# Editing a nanobody against a Haemophilus influenzae usher protein

The target is an usher protein from Haemophilus influenzae, possibly a single domain of it. Its binding site is a surface of beta strands and flanking loops.

Target sequence: MIDFETKRNRLVLFNLTRTNGELLPMASEAYDEQGQFVGYVVQNGVLFAGGLQQPKGTIKVSWGNGEQNQCHFDYSVNLDNATQMQQYEKVCQ

Starting nanobody: QLQLVESGGGLVQAGGSMRLSCAASRNISDDYMGWHRQAPGKQRELVAKIIDTITGYADSVKGRFTISRDNTKNTVYLQMNSLKVEDTAVYYCAALVIEGADLYWGQGTQVTVSS

Predicted starting complex, target first:
């Protein structure tokens, strides 16, 4: 849905690593359980998740086709506090 | 607050070309920009992204679409070539703004590809 009024999507940062300890590729795409785009992996494996609409769920991170180019992690965050940035450490499997 | 306005959509024959523009209300040189599309009855999908100088594309448009940015005009473009009927969709510009912590969307522009 297009928001024609001022709407704030809460930004949450996830410091991501893969199970082998490697950082996720820059520009990897993140999607929620409904398939909605929620953000990008930026430098140092940090996911900027500015599009979360649910406080709990699973995020899929993808940098290509196929299961070898994606990973997932579960999250639980507080979306009610618009004045605080939240940062979490997660392993993306 | 950031406003994004898409333009350049319309009706085009399959095999044709079209260039979409996304004008931003302020400087976007540090923002993560992308084009998404939503066909009738389908979920919105990212088709092209530009992050600094790095570009990326969905497989369905690779080799046919090109994203670019003109920071002097605060504008992001999507050049669409070799258009197919399945490219028919509303195309949305999106910005992930690192400062201010928000994901912004434009209003969309309709692209209709006729066979």
């Amino acid at each position: 849905m297009i928001d024609f009024e001022t709407k704030r999507n809460r930004l949450v940062l996830f410091n991501l690593t893969r199970t082998n300890g490697e950082l996720l590729p820059m520009a990897s795409e993140a999607y929620d359980e409904q398939g909605q785009f929620v953000g990008y992996v930026v430098q140092n494996g940090v996911l900027f998740a500015g599009g979360l609409q649910q406080p709990k769920g699973t995020i899929k991170v993808s940098w290509g086709n196929g299961e070898q180019n994606q990973c997932h992690f579960d999250y639980s965050v507080n979306l009610d506090n618009a004045t605080q940035m939240q940062q979490y450490e997660k392993v993306c499997q | 607050q950031l406003q994004l306005v898409e333009s350049g959509g319309g009706l085009v024959q399959a095999g044709g070309s079209m260039r979409l523009s996304c004008a931003a209300s302020r400087n976007i040189s540090d923002d993560y920009m992308g084009w998404h599309r939503q066909a009738p009855g389908k979920q919105r999908e990212l088709v092209a992204k530009i992050i600094d100088t790095i570009t990326g594309y969905a497989d369905s448009v690779k080799g046919r679409f090109t994203i670019s940015r003109d920071n002097t005009k605060n504008t992001v473009y999507l050049q669409m070539n070799s258009l197919k009927v399945e490219d028919t969709a509303v195309y949305y510009c999106a910005a992930l703004v690192i400062e201010g912590a928000d994901l912004y969307w434009g209003q969309g522009t309709q692209v209709t590809v006729s066979s």

Every structure and binding effect described here is computed, not measured. Residues are numbered sequentially along each chain, without an antibody numbering scheme.

## Step 1: G34F

Binder G34, in CDR1, only grazes target Y40. Does phenylalanine here damage predicted binding?

Result: It does; predicted binding suffers greatly. No reliable complex emerges, perhaps because the ring has no room. G34 stays.

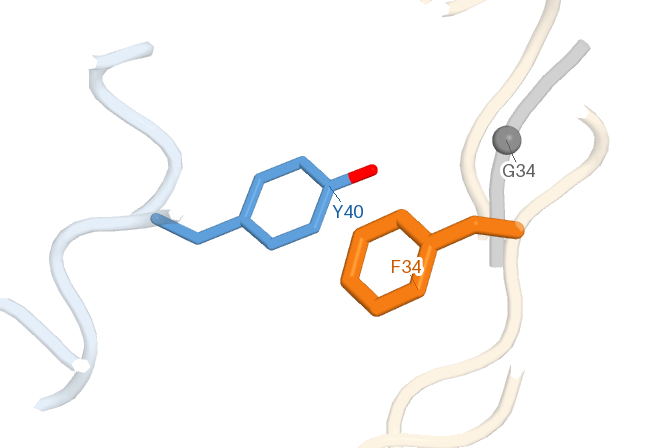
G34F beside target Y40, with the old side chain gray, the new one orange and the target residue blue. Here and below, any dashes link polar atoms that lie close in one sampled model; the text counts only contacts that most of the models share.

## Step 2: G100Q

Binder G100, in CDR3, makes no lasting contact with the target. Should the glutamine variant bind worse than the best design so far?

Result: No, it is predicted to bind about the same. Glutamine finds no steady partner either, which probably explains the tolerance despite small contact shifts elsewhere. G100 stays.

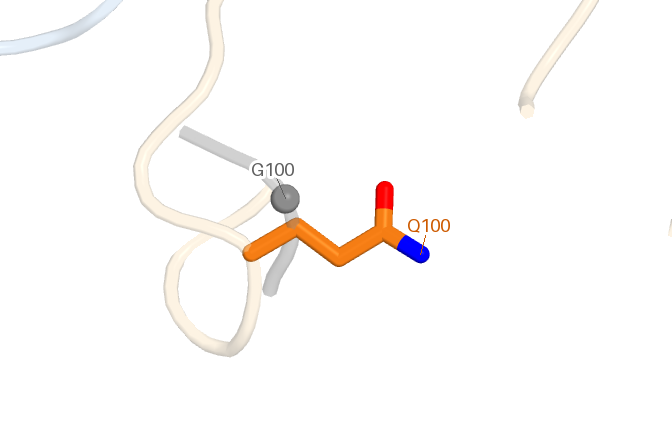
G100Q, with no target residue near enough to draw.

## Step 3: D102S

Binder D102, in CDR3, rests against target R8, forms a salt bridge with it and hydrogen-bonds to the backbone of target N9. Does serine make the binder stick better?

Result: No, predicted binding stays roughly where it is. Serine simply touches target N9, suggesting that aspartate's polar bonds bring little net benefit. D102 is kept.

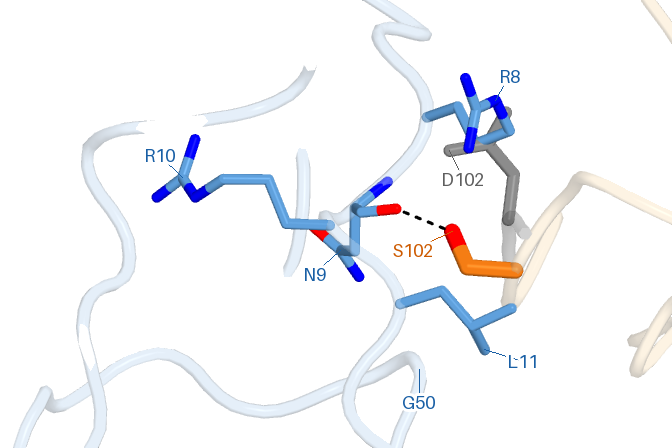
D102S among target R8, N9, R10, L11 and G50.

## Step 4: K49W

Binder K49, in CDR2, forms a salt bridge with target E29, hydrogen-bonds to the backbone of target A27 and lies against target Y40. Does tryptophan bring stronger binding?

Result: No, predicted binding weakens sharply, and the binder cannot be placed with confidence. A bulky, neutral ring probably cannot replace lysine's charged tip. K49 stays.

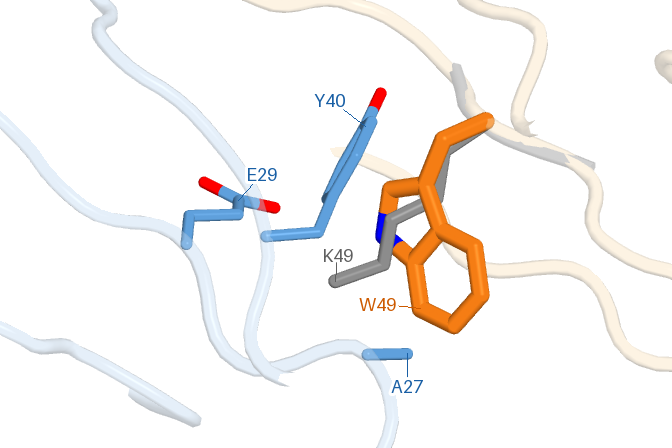
K49W overlaid on the earlier pose, with target A27, E29 and Y40.

## Step 5: A101D

Binder A101, in CDR3, touches target L11. Does aspartate here harm binding?

Result: It doesn't; predicted binding improves greatly. D101 makes a backbone-to-backbone hydrogen bond with target L11 and touches target M85, while binder L96 also reaches target L11. The gain may reflect a better-seated loop more than the charge itself. A101D is carried forward.

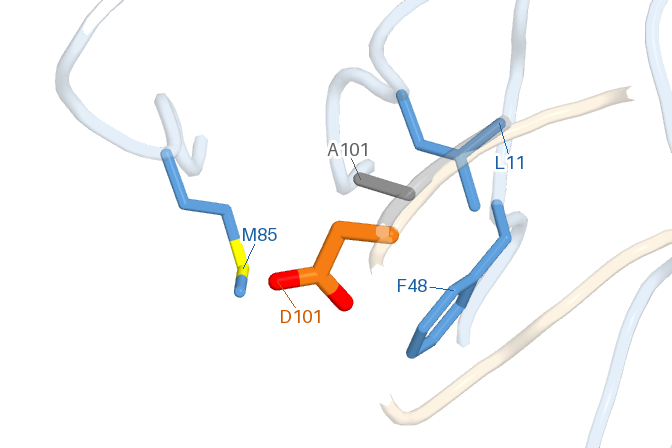
A101D with target L11, F48 and M85.

## Step 6: D102Y

In the updated design, binder D102 contacts target R8 and N9, keeping its salt bridge to the arginine. Should the tyrosine variant bind worse?

Result: No, it is expected to bind better. Y102 lies along target R8, N9 and R10 and hydrogen-bonds to the last. Binder L96 gains contact with target G39 and binder W105 bonds to target N9, although binder L103 and W105 lose contact with target F37. Broad coverage of the strand seems worth more than the salt bridge. D102Y is carried forward.

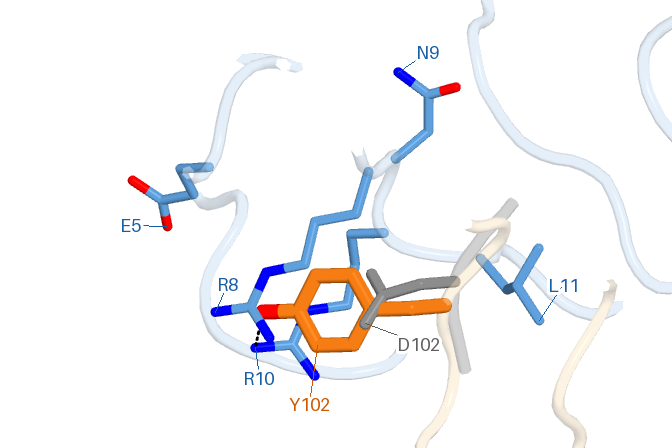
D102Y with target E5, R8, N9, R10 and L11.

## Step 7: K49L

Binder K49 still engages target A27, E29 and Y40. Does leucine make the binder hold more tightly?

Result: No, it makes predicted binding far worse, leaving no dependable model of the complex. Leucine is much smaller than tryptophan, so their shared problem is probably the loss of lysine's charge and hydrogen bond. K49 stays.

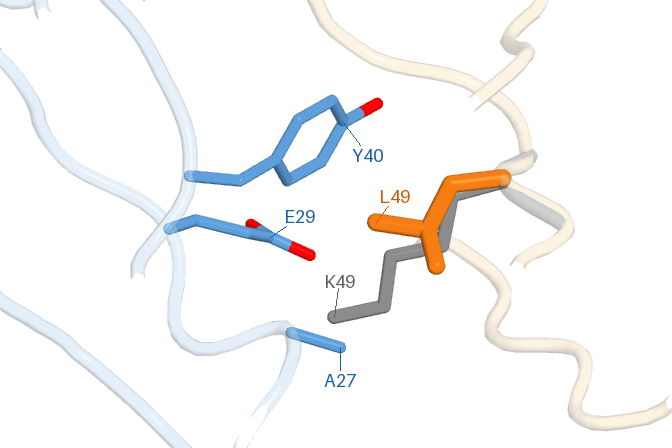
K49L overlaid on the earlier pose, with target A27, E29 and Y40.

## Step 8: Y102R

Binder Y102 covers target R8, N9 and R10. Does arginine give stronger binding than the best design so far?

Result: No, computed binding weakens greatly. R102 touches target T6 instead, and binder L96 and I98 lose their respective contacts with target L11 and V42. Repulsion from the target's arginines may contribute. Y102 stays.

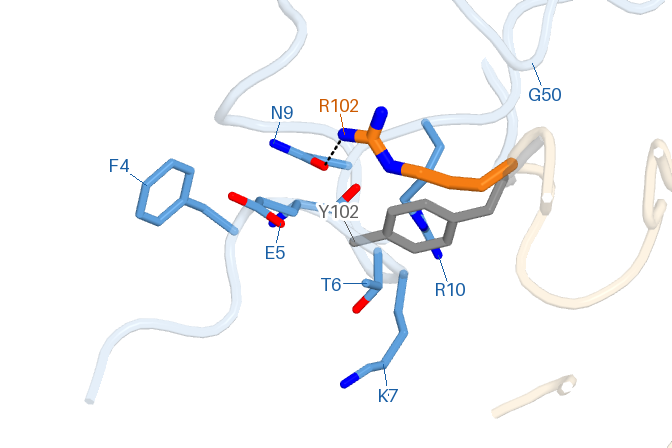
Y102R with the earlier binder overlaid on the new pose, near target residues including T6, K7, N9 and R10.

## Step 9: Y102I

Binder Y102 both packs against target R10 and hydrogen-bonds to it. Does isoleucine damage binding?

Result: It does; predicted binding suffers badly, with no trustworthy bound arrangement. The shorter, nonpolar side chain cannot make that bond and probably covers less of the strand. Y102 stays.

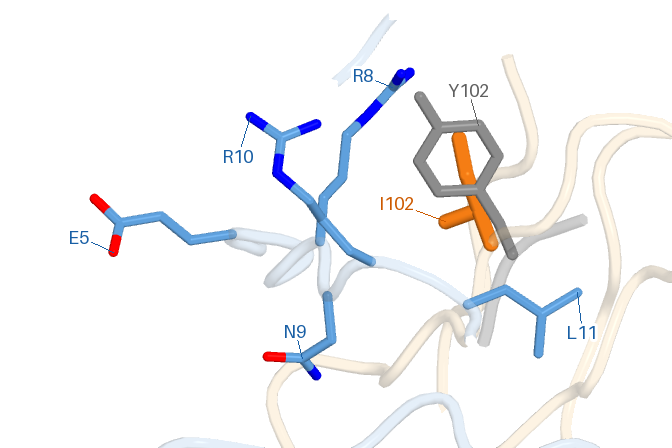
Y102I with target E5, R8, N9, R10 and L11.

## Step 10: Y102T

Threonine offers a hydroxyl on a shorter side chain than binder Y102, which spans target R8 to R10. Should this variant bind worse?

Result: Yes, it is predicted to be far worse. T102 touches target R8 and N9 and hydrogen-bonds to the backbones of target N9 and G50, but misses target R10. Binder L96 and I98 also lose packing, and the new bonds apparently cannot compensate. Y102 stays.

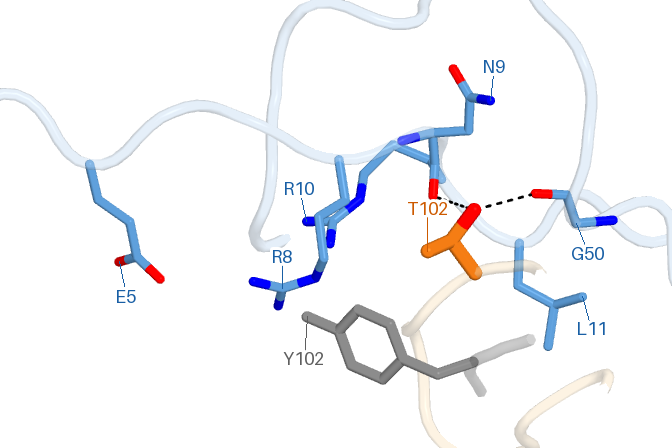
Y102T near target residues including R8, N9, R10 and G50.

## Step 11: Y102L

Binder Y102 sets an aromatic ring along target R8, N9 and R10. Does aliphatic leucine make the binder stick better?

Result: No, modelled binding is much worse, and no convincing complex forms. Hydrophobic bulk alone seems a poor match for this polar stretch. Y102 stays.

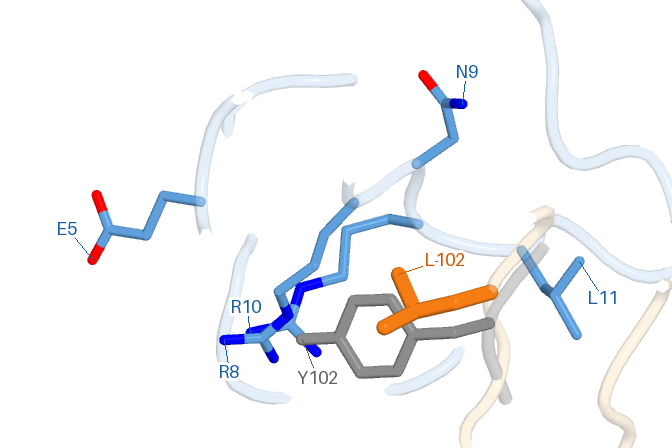
Y102L with target E5, R8, N9, R10 and L11.

## Step 12: D101Y

Binder D101 pairs its backbone with that of target L11 and touches target M85. Does tyrosine bring stronger binding?

Result: Yes, stronger binding is predicted. Y101 keeps the backbone bond and packs against target L11, L13 and F48. This hydrophobic patch likely suits a ring better than a carboxylate. D101Y is carried forward.

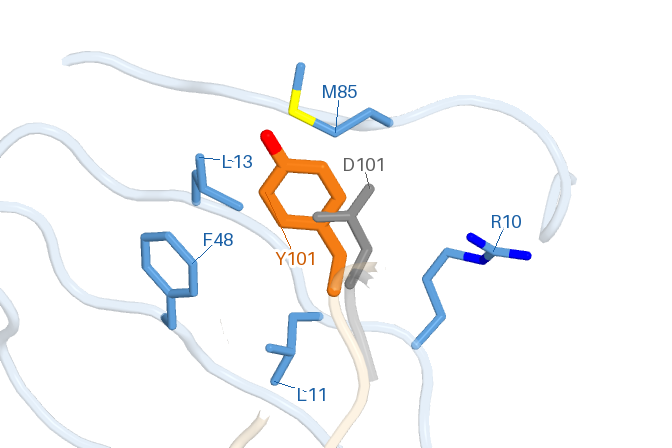
D101Y with target R10, L11, L13, F48 and M85.

## Step 13: Y102S

Binder Y102, now beside another tyrosine, still contacts target R8, N9 and R10. Does serine harm binding?

Result: It does; predicted binding falls steeply, and the binder's placement becomes uncertain. Serine probably lacks the reach to cover the strand. It matches aspartate in step 3, but tyrosine leaves more to lose. Y102 stays.

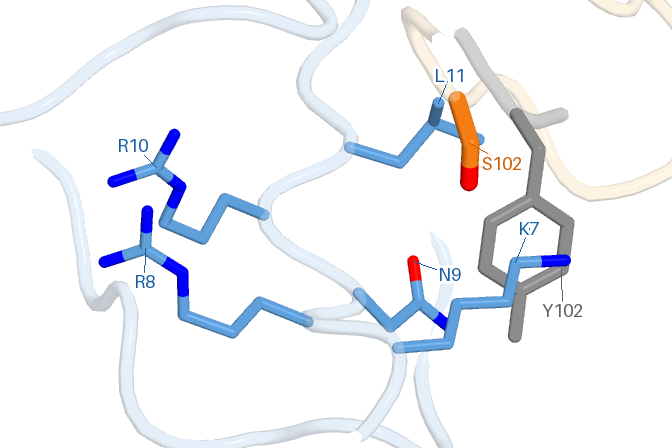
Y102S with target K7, R8, N9, R10 and L11.

## Step 14: Y101I

Binder Y101 lies against target L11, L13 and F48. Should the isoleucine variant bind worse than the best design so far?

Result: Yes, its predicted binding is far worse. I101 retains the backbone bond and packing with target L11 and touches target M85, but misses target L13 and F48. Binder W105 also loses its hydrogen bond to target N9. The ring's reach and shape appear to matter beyond hydrophobicity. Y101 stays.

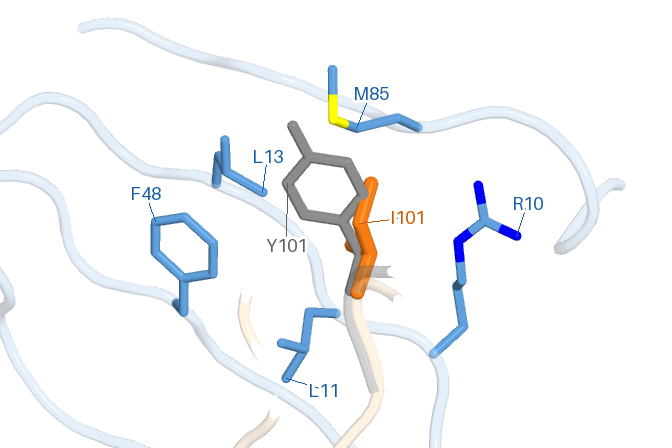
Y101I with target R10, L11, L13, F48 and M85.

## Step 15: G34N

Binder G34 makes only glancing contact with target Y40. Does asparagine help the binder stick?

Result: No, it makes predicted binding much worse. Binder N34 and I51 now contact target Y40, but binder D59 loses its hydrogen bond to target N65, and binder L96 leaves target G39. As with phenylalanine, added bulk may disturb how the binder sits. G34 stays.

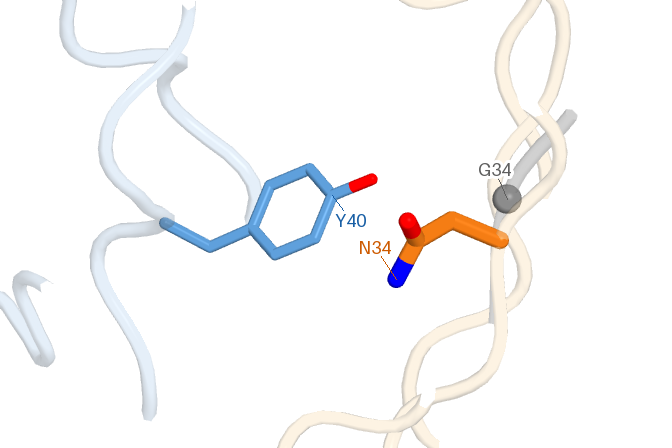
G34N beside target Y40.

## Step 16: Y102K

Binder Y102 rests along target R8, N9 and R10, hydrogen-bonding to the last. Does lysine strengthen binding?

Result: No, predicted binding weakens severely, with no reliable complex to inspect. Like arginine, lysine removes the ring and adds positive charge near target arginines, a likely mismatch. Y102 stays.

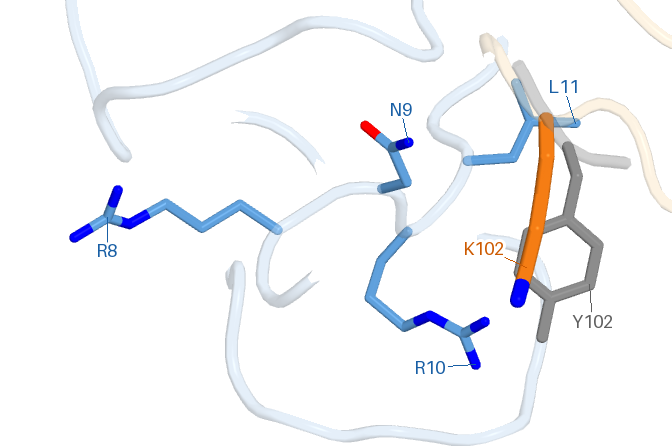
Y102K with target R8, N9, R10 and L11.

## The resulting design

The best design overall carries A101Y/D102Y and is predicted to bind far better than the starting nanobody.

Final sequence: QLQLVESGGGLVQAGGSMRLSCAASRNISDDYMGWHRQAPGKQRELVAKIIDTITGYADSVKGRFTISRDNTKNTVYLQMNSLKVEDTAVYYCAALVIEGYYLYWGQGTQVTVSS

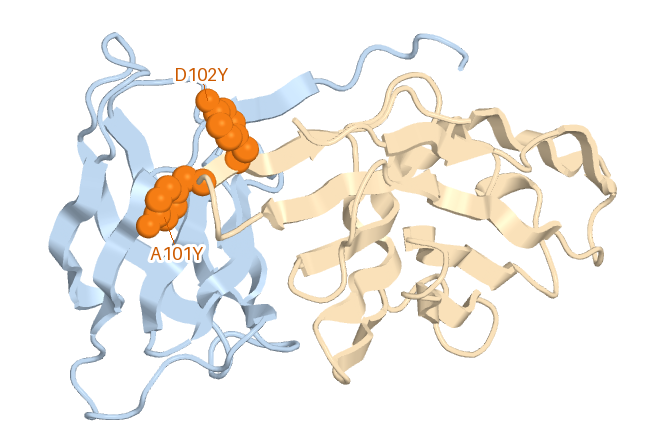
The final complex, with the target pale blue, the binder pale orange and the A101Y/D102Y side chains as orange spheres.

## What this target wants from a binder

The predictions favor two neighboring tyrosines in CDR3 with different jobs. Binder Y101 covers the hydrophobic patch of target L11, L13 and F48, while binder Y102 combines packing and hydrogen bonding along target R8 to R10. They also favor lysine at binder position 49, opposite target E29, and glycine at binder position 34, beside target Y40.

In the final model, binder L96 and I98 add hydrophobic packing around target F48, and the backbones of binder L103 and W105 pair with target N9 and K7, respectively. No edit tests these positions.

The predictions argue against added bulk at binder position 34, neutral hydrophobic residues at 49, and smaller side chains at 101. At binder position 102, they disfavor short, aliphatic or positively charged replacements for tyrosine. Binder position 100 accepts glutamine, but with no predicted gain.